# Shaping a nanobody against a heavy-metal-associated domain

The target was a heavy-metal-associated domain-containing protein from Burkholderiales, possibly a single domain of a longer chain. The binder was a nanobody (VHH) of 115 residues.

Target sequence: MPEHTLLIPDLNCDHCVRSVTAALRALDPQAQVQVKLSQRLVQVITEATPAAVALALTAEGYPPQVEKD

Starting nanobody: QVQLQESGGGLVQPGGSLRLSCAASGSISGAIYSGWYRQPPGKQREWVATIFRGGEIAYADSVKGRFAISRDNAKNTVYLQMNDLKPEDTAVYYCNARYKGVPSWGQGTQVTVSS

A model of the two together, with the target as the first chain:
């Protein structure tokens, strides 16, 4: 499964980590999620497209920063 | 907790079409997103398509161009139109809807594509 790394500027607390993790696992139950809170990074291994991941996170209030590729 | 019921599965020949329905017992427009998943024989459940509250849609690469997800908020129903079906599309298809918290899931409907 492809791996995606996303910067989430609004990721600032342990509760935020649980919310982001839950949103991604709701999108794809097989998703493997690792959150690096101090870096505001989320790493996710999923068959969901980067667009779907970004939309799910945005819907939870945690829009990822758009990176050029 | 909203209850979901899938229907529309069946046996179809390769190249054929089916439309799946996912009827919700409550408002589907209240869901953050809803979507379709499938579990092929002997494999884990995999993501197929999602429709978000704002109308945005995303598909797995394996179904893009062949499947179309849609939503009818008045009927509290999400649809998956499946065209140009292939044997590898054979699976139990599940729908879900995510509200705050964990998503609600249906019981599944079998789709079999075989000559």

## The site

The site comprised two helical stretches of the target and the loops beside them. One stretch supplied S19, A22, A23, A26 and L27, and the other A52, L55, A56, A59 and E60. The loops contributed D28, P29, Q30, E47, A48 and T49.

All structures and effects on binding described here were computed, and none was measured. Residues are numbered sequentially along each chain, without an antibody numbering scheme. Every substitution was made in the nanobody, and each mutant was compared with the current lead, the best design up to that point. The first lead was the starting nanobody, which could not be placed on the target with confidence.

## CDR2 and CDR3

E56Q, in CDR2, was evaluated for its effect on binding, and the prediction was neutral. The substitution replaced a carboxylate with an amide of similar size, removing a negative charge. Neither form of the nanobody settled into a reliable pose, so no contacts were available to interpret, and E56 was retained.

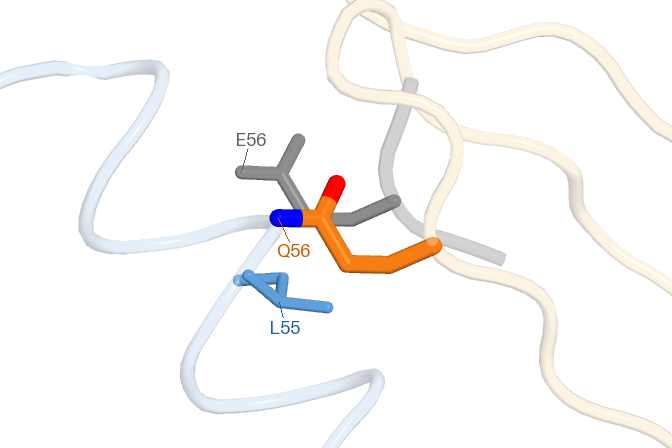
The E56Q substitution near target L55, with the old side chain in gray, the new one in orange and the target's residues in blue. Each close-up shows one of several predicted models, with close polar atoms joined by dashes; the text follows the consensus of the predictions, so the two can differ.

Introducing T50G, also in CDR2, gave a decline in predicted binding. Glycine has no side chain and allows the backbone more freedom, so the substitution may have removed useful bulk or loosened the strand. With both poses uncertain, the contacts could not explain the result. T50 stayed.

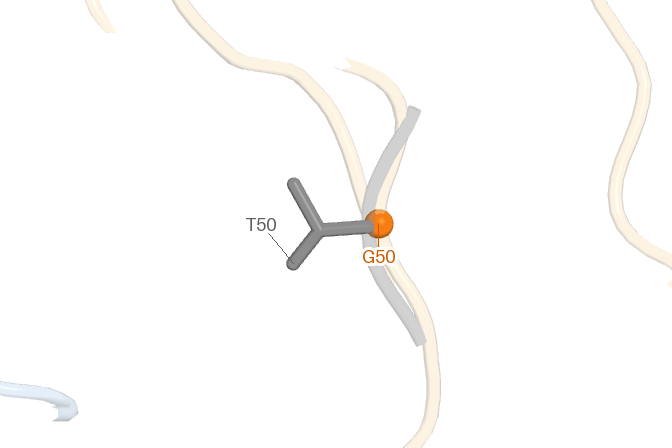
The T50G substitution, with the old binder laid onto the new pose and no target residue close enough to be drawn.

The predicted effect of P103T, in CDR3, was stronger binding. The nanobody now adopted a well-defined pose, in which T103 rested against target A26. Proline restricts the backbone and lacks an amide hydrogen, so threonine may have helped through the shape of the loop as well as through its own contact. This mutant became the current lead.

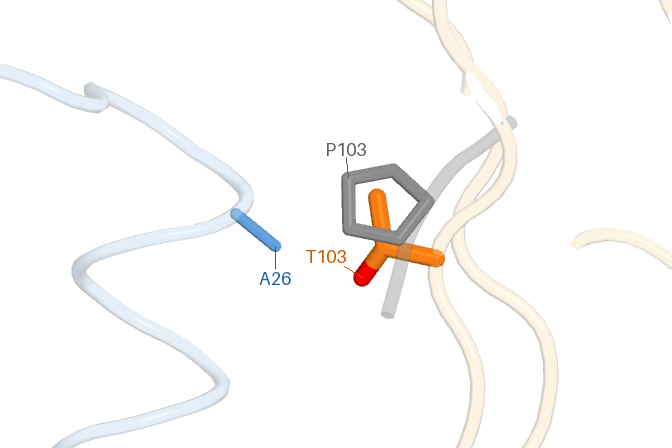
The P103T substitution beside target A26.

## Side chains facing the target's helices

Relative to the current lead, F52R in CDR2 made the nanobody a far poorer binder in the model. F52 had lain across target A52, L55 and A56, whereas the arginine mutant had no dependable pose. Alanine and leucine side chains offer a broad nonpolar surface to a ring but nothing to compensate a buried charge, which probably accounted for the loss. F52 was kept.

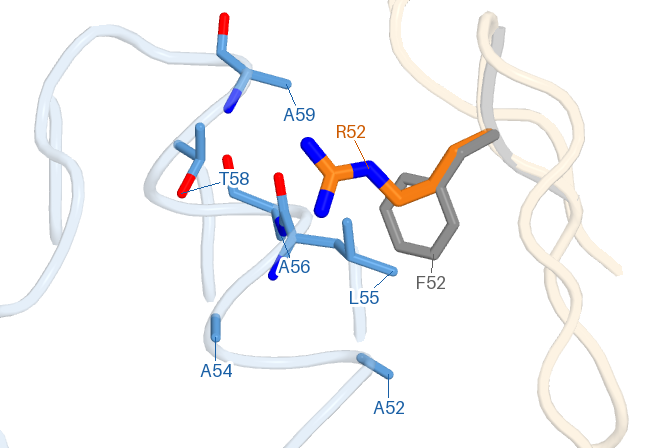
The F52R mutant laid onto the earlier design's pose, with target A52, L55, A56 and A59 among the residues drawn.

With Y33R in CDR1, predicted affinity was much lower. Y33 had packed against target A26, L27 and A56 and formed a hydrogen bond to the backbone of target A23. With arginine there, the binder could no longer be positioned reliably. A flexible, charged side chain was presumably a poor match for this hydrophobic patch between the helices, and the substitution was dropped.

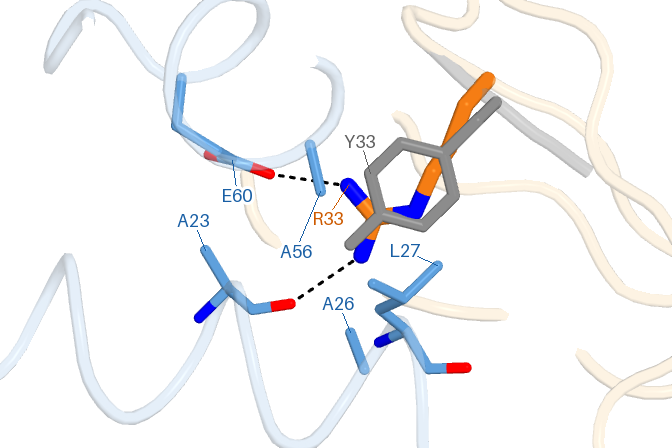
The Y33R substitution among target A23, A26, L27, A56 and E60.

For R98N, in CDR3, the computed effect was strongly unfavorable. R98 had done two jobs, lying against target A22 and A26 while forming a salt bridge with target E60. Asparagine is short and neutral, and the mutant lost its defined pose. The result suggested that reach, charge or both mattered here, so R98 remained.

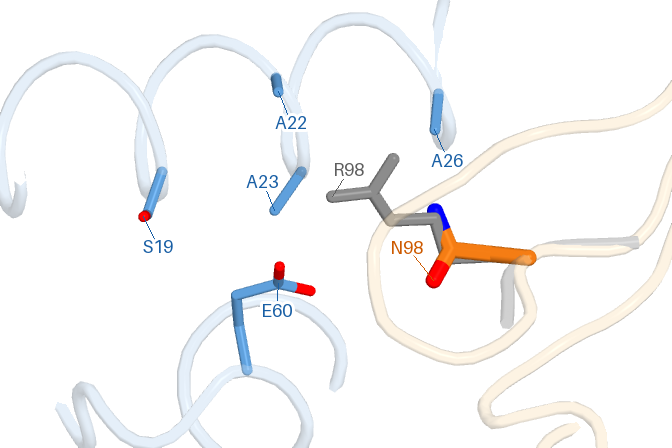
The R98N mutant laid onto the earlier design's pose, with target S19, A22, A23, A26 and E60.

## CDR1 positions 33 and 32

Introducing Y33F brought a large improvement in predicted binding. Phenylalanine preserved the packing on target A26, L27 and A56 but, lacking the hydroxyl, gave up the hydrogen bond to the backbone of A23. A polar group must shed water to enter an interface, and this hydrogen bond may not have repaid that cost. The ring may also have seated more comfortably without it. The mutant, carrying both F33 and T103, became the current lead.

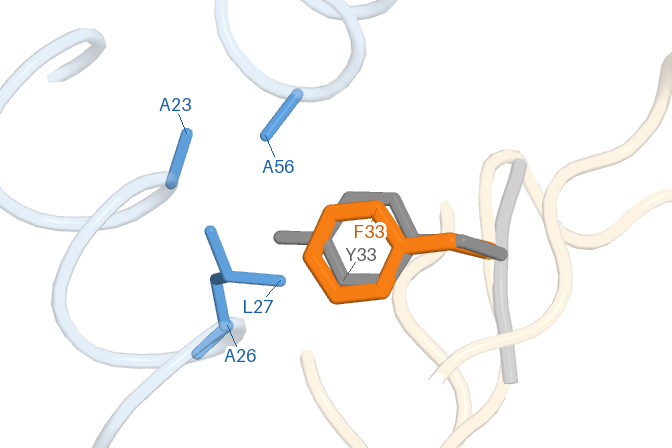
The Y33F substitution with target A23, A26, L27 and A56.

The expected effect of F33I was much weaker binding. Isoleucine still touched target A26, L27 and A56, and binder R98 even gained a contact with target A23, so the identity of the partners did not explain the decline. One possibility was that a smaller, β-branched side chain met the same residues while filling the space between them less well. F33 was retained.

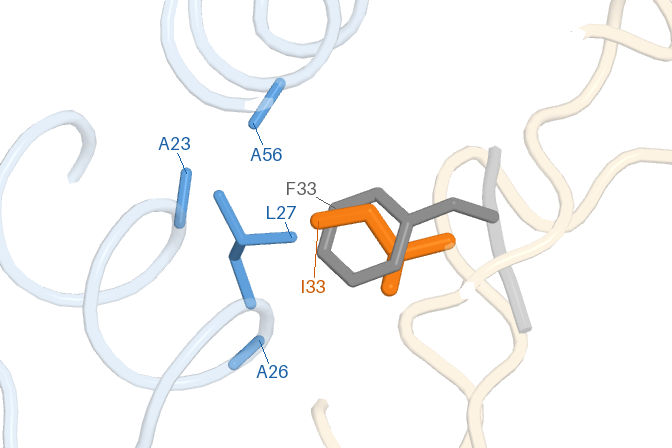
The F33I substitution with target A23, A26, L27 and A56.

Compared with the current lead, F33L also gave a far poorer predicted binder. The packing of F33 on target A26, L27 and A56 gave way to an uncertain pose, and the mutant was set aside. Leucine is hydrophobic and branches farther from the backbone than isoleucine, yet neither could replace phenylalanine. The position therefore appeared to need the size or flatness of an aromatic ring as well as nonpolar character.

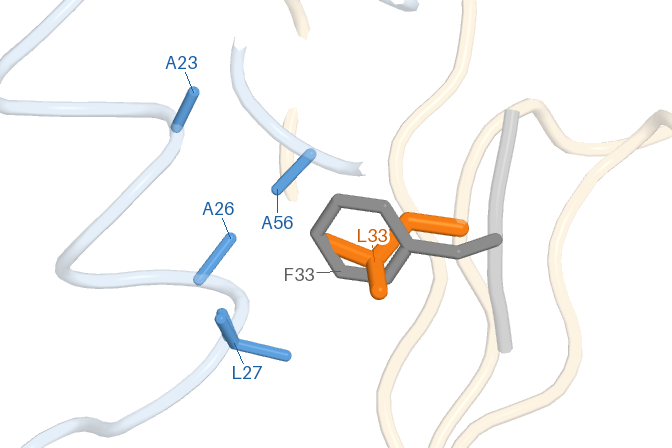
The F33L substitution with target A23, A26, L27 and A56.

Once I32K was in the sequence, modelled affinity was higher. I32 had packed on target A59. Lysine maintained that contact and added a salt bridge with target E60. Its architecture seemed well suited to this spot, since a run of methylene groups can lie against an alanine while the terminal amine reaches a neighboring carboxylate. K32 joined F33 and T103 in the current lead.

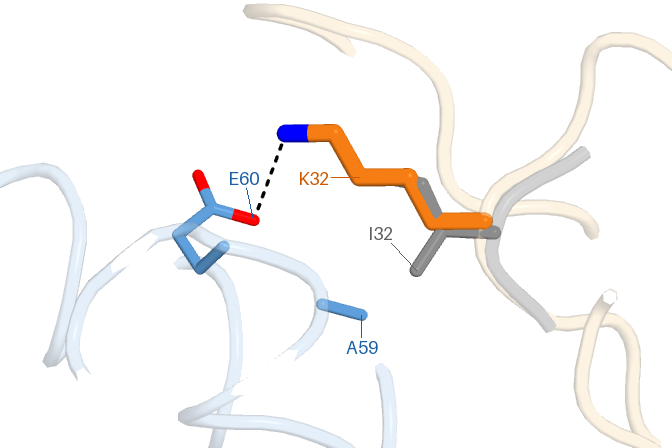
The I32K substitution beside target A59 and E60.

K32W was evaluated next, and the prediction was strongly unfavorable. Tryptophan packed against both target A59 and E60 but could not form the salt bridge. Binder R98 also changed partners, gaining target A23 and losing A26. The missing charge and the disturbance from a bulky ring may both have contributed. Of the three residues seen at this position, only lysine complemented E60, and it was kept.

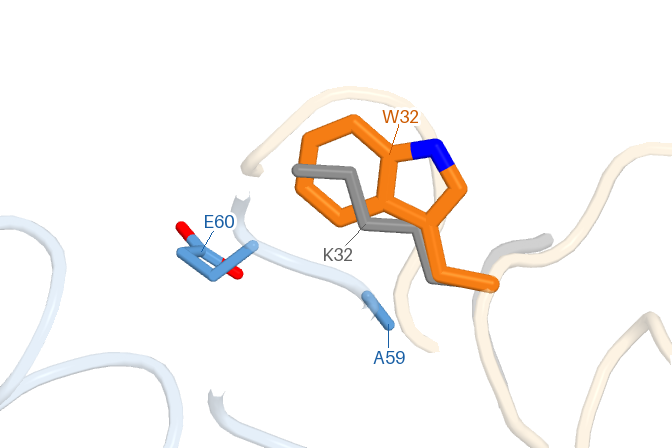
The K32W substitution beside target A59 and E60.

## CDR2 and the margins of the interface

Introducing T50M caused a steep decline in predicted binding. In the current lead, T50 packed on target L27, and methionine did the same, so the contacts alone gave no explanation. The longer side chain may have been hard to accommodate in a space that suited compact threonine. The lead was unchanged.

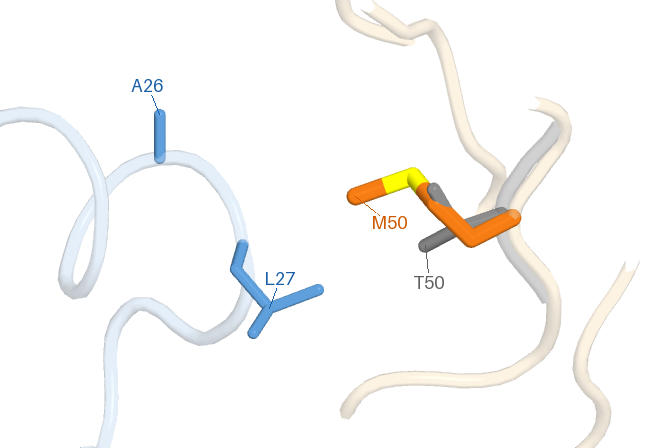
The T50M substitution near target A26 and L27.

With I57L, in CDR2, binding was expected to be neither stronger nor weaker. Neither isomer made a persistent contact with the target, which probably explained why moving the branch point mattered so little. I57 was left in place.

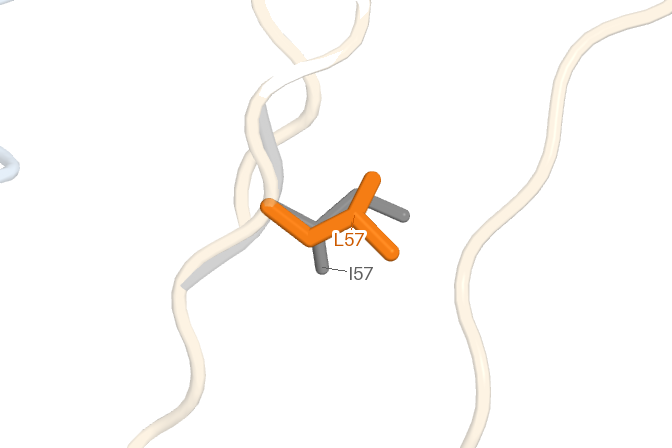
The I57L substitution, with no target residue close enough to be drawn.

Relative to the current lead, G30S in CDR1 produced a roughly equivalent binder in the model. Neither glycine nor serine engaged the target consistently. The loop apparently tolerated a small polar side chain without profiting from it, and G30 was retained.

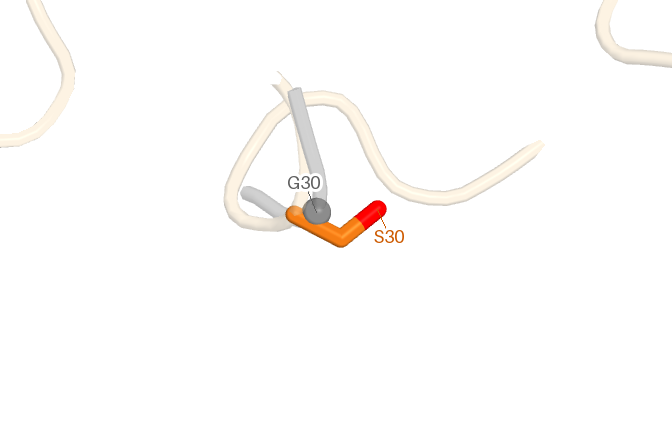
The G30S substitution, with no target residue close enough to be drawn.

## Positions across the CDRs

With R98Q in CDR3, computed affinity was much lower. Glutamine kept the contact with target A26 but lost both the packing on A22 and the salt bridge to E60. A new contact between binder A58 and target A52 did not make up the difference. Both amides tried here were shorter than arginine and uncharged, which pointed to a need for a long cationic side chain without separating length from charge. R98 stayed.

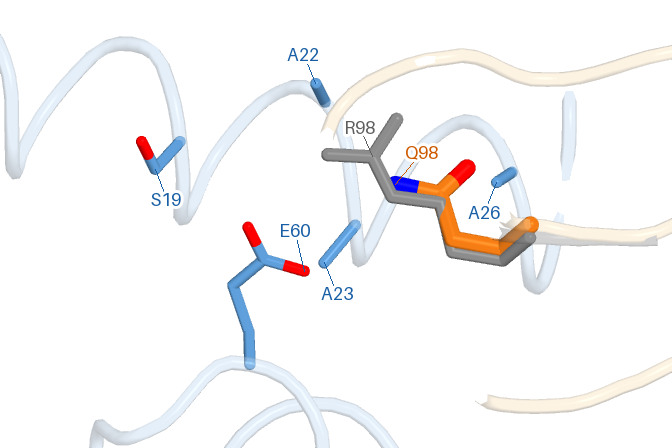
The R98Q substitution with target S19, A22, A23, A26 and E60.

The predicted effect of T50F, in CDR2, was strongly unfavorable. T50 had rested on target L27, whereas the phenylalanine mutant could not be placed with confidence and was discarded. Taken with the methionine and glycine mutants, this suggested a narrow size preference, in which a small side chain was useful but a large one crowded the interface.

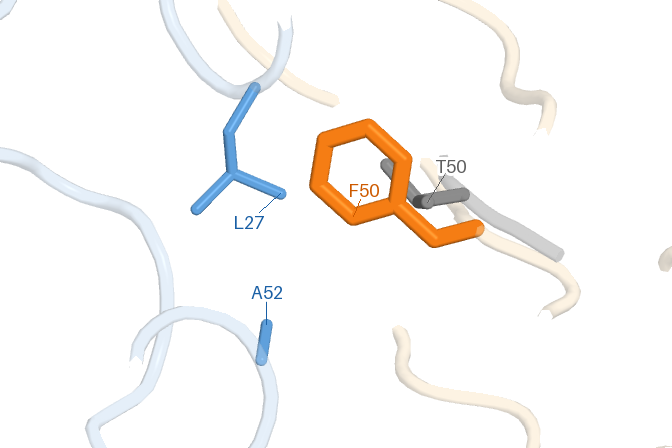
The T50F substitution near target L27 and A52.

Introducing F33D, in CDR1, gave a large decline in modelled binding. The ring that had covered target A26, L27 and A56 was replaced by a short carboxylate, and no reliable pose remained. Aspartate probably both underfilled the patch and resisted burial in it. Charges of either sign had now fared badly at this position, and F33 was kept.

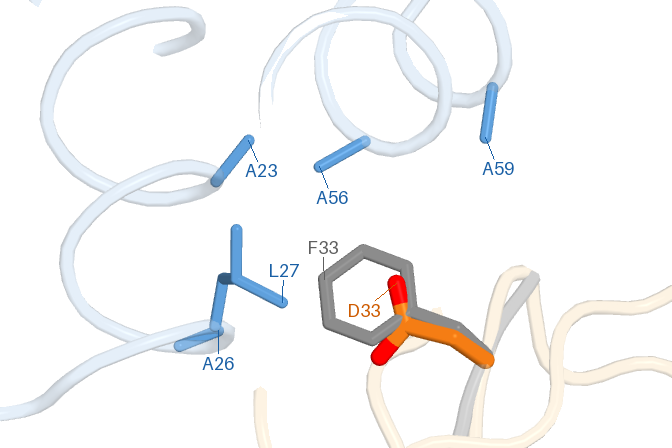
The F33D mutant laid onto the earlier design's pose, with target A23, A26, L27, A56 and A59.

The computed effect of R53K, in CDR2, was little change in binding. The substitution conserved the positive charge, and neither side chain held a steady contact with the target, so there was presumably little to gain or lose. R53 was retained.

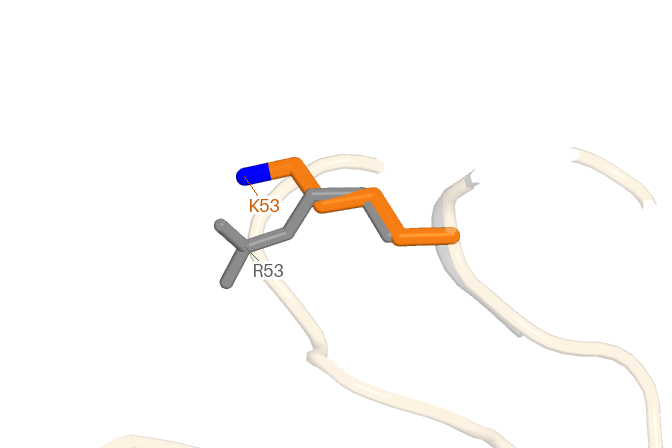
The R53K substitution, with no target residue close enough to be drawn.

## The assembled interface

The best design carried I32K, Y33F and P103T. It was predicted to bind far better than the starting nanobody, and its interface was modelled with confidence.

Final nanobody: QVQLQESGGGLVQPGGSLRLSCAASGSISGAKFSGWYRQPPGKQREWVATIFRGGEIAYADSVKGRFAISRDNAKNTVYLQMNDLKPEDTAVYYCNARYKGVTSWGQGTQVTVSS

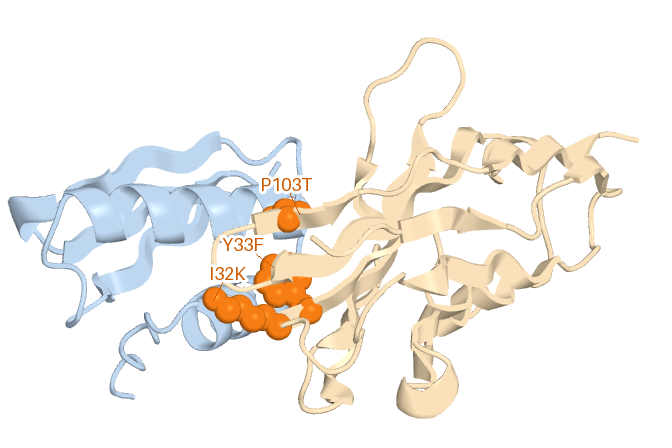
The whole final complex, with the target in pale blue, the binder in pale orange and the side chains that differ from the start as orange spheres.

The predictions favored a nonpolar center over the target's alanine-rich helices. Binder F33 covered target A26, L27 and A56, while binder F52 covered target A52, L55 and A56. At position 33, a ring without a hydroxyl was preferred to every aliphatic, polar or charged alternative tried. Close by, position 50 favored compact threonine against target L27, and position 103 favored threonine over proline against target A26.

At the edge of this patch, the predictions favored long, positively charged side chains. Binder K32 and R98 both formed salt bridges with target E60 while lying against its neighboring alanines, K32 on A59 and R98 on A22 and A26.

Other binder residues completed the modelled interface, although the mutants did not establish their importance. Y37 hydrogen-bonded to the backbone of target A26 and L27 and packed on L27 and P29, while N96 hydrogen-bonded to the backbone of A26. Binder Q44 and R45 engaged target Q30, W105 met target P29, W47 lay against target E47, A48 and T49, and E56 touched target L55.

On these predictions, a binder for this site should avoid charge at positions 33 and 52, glycine or bulky residues at position 50, and loss of the positive side chains at 32 and 98. Conservative substitutions at positions 30, 53 and 57, which made no lasting contact with the target, offered no expected gain.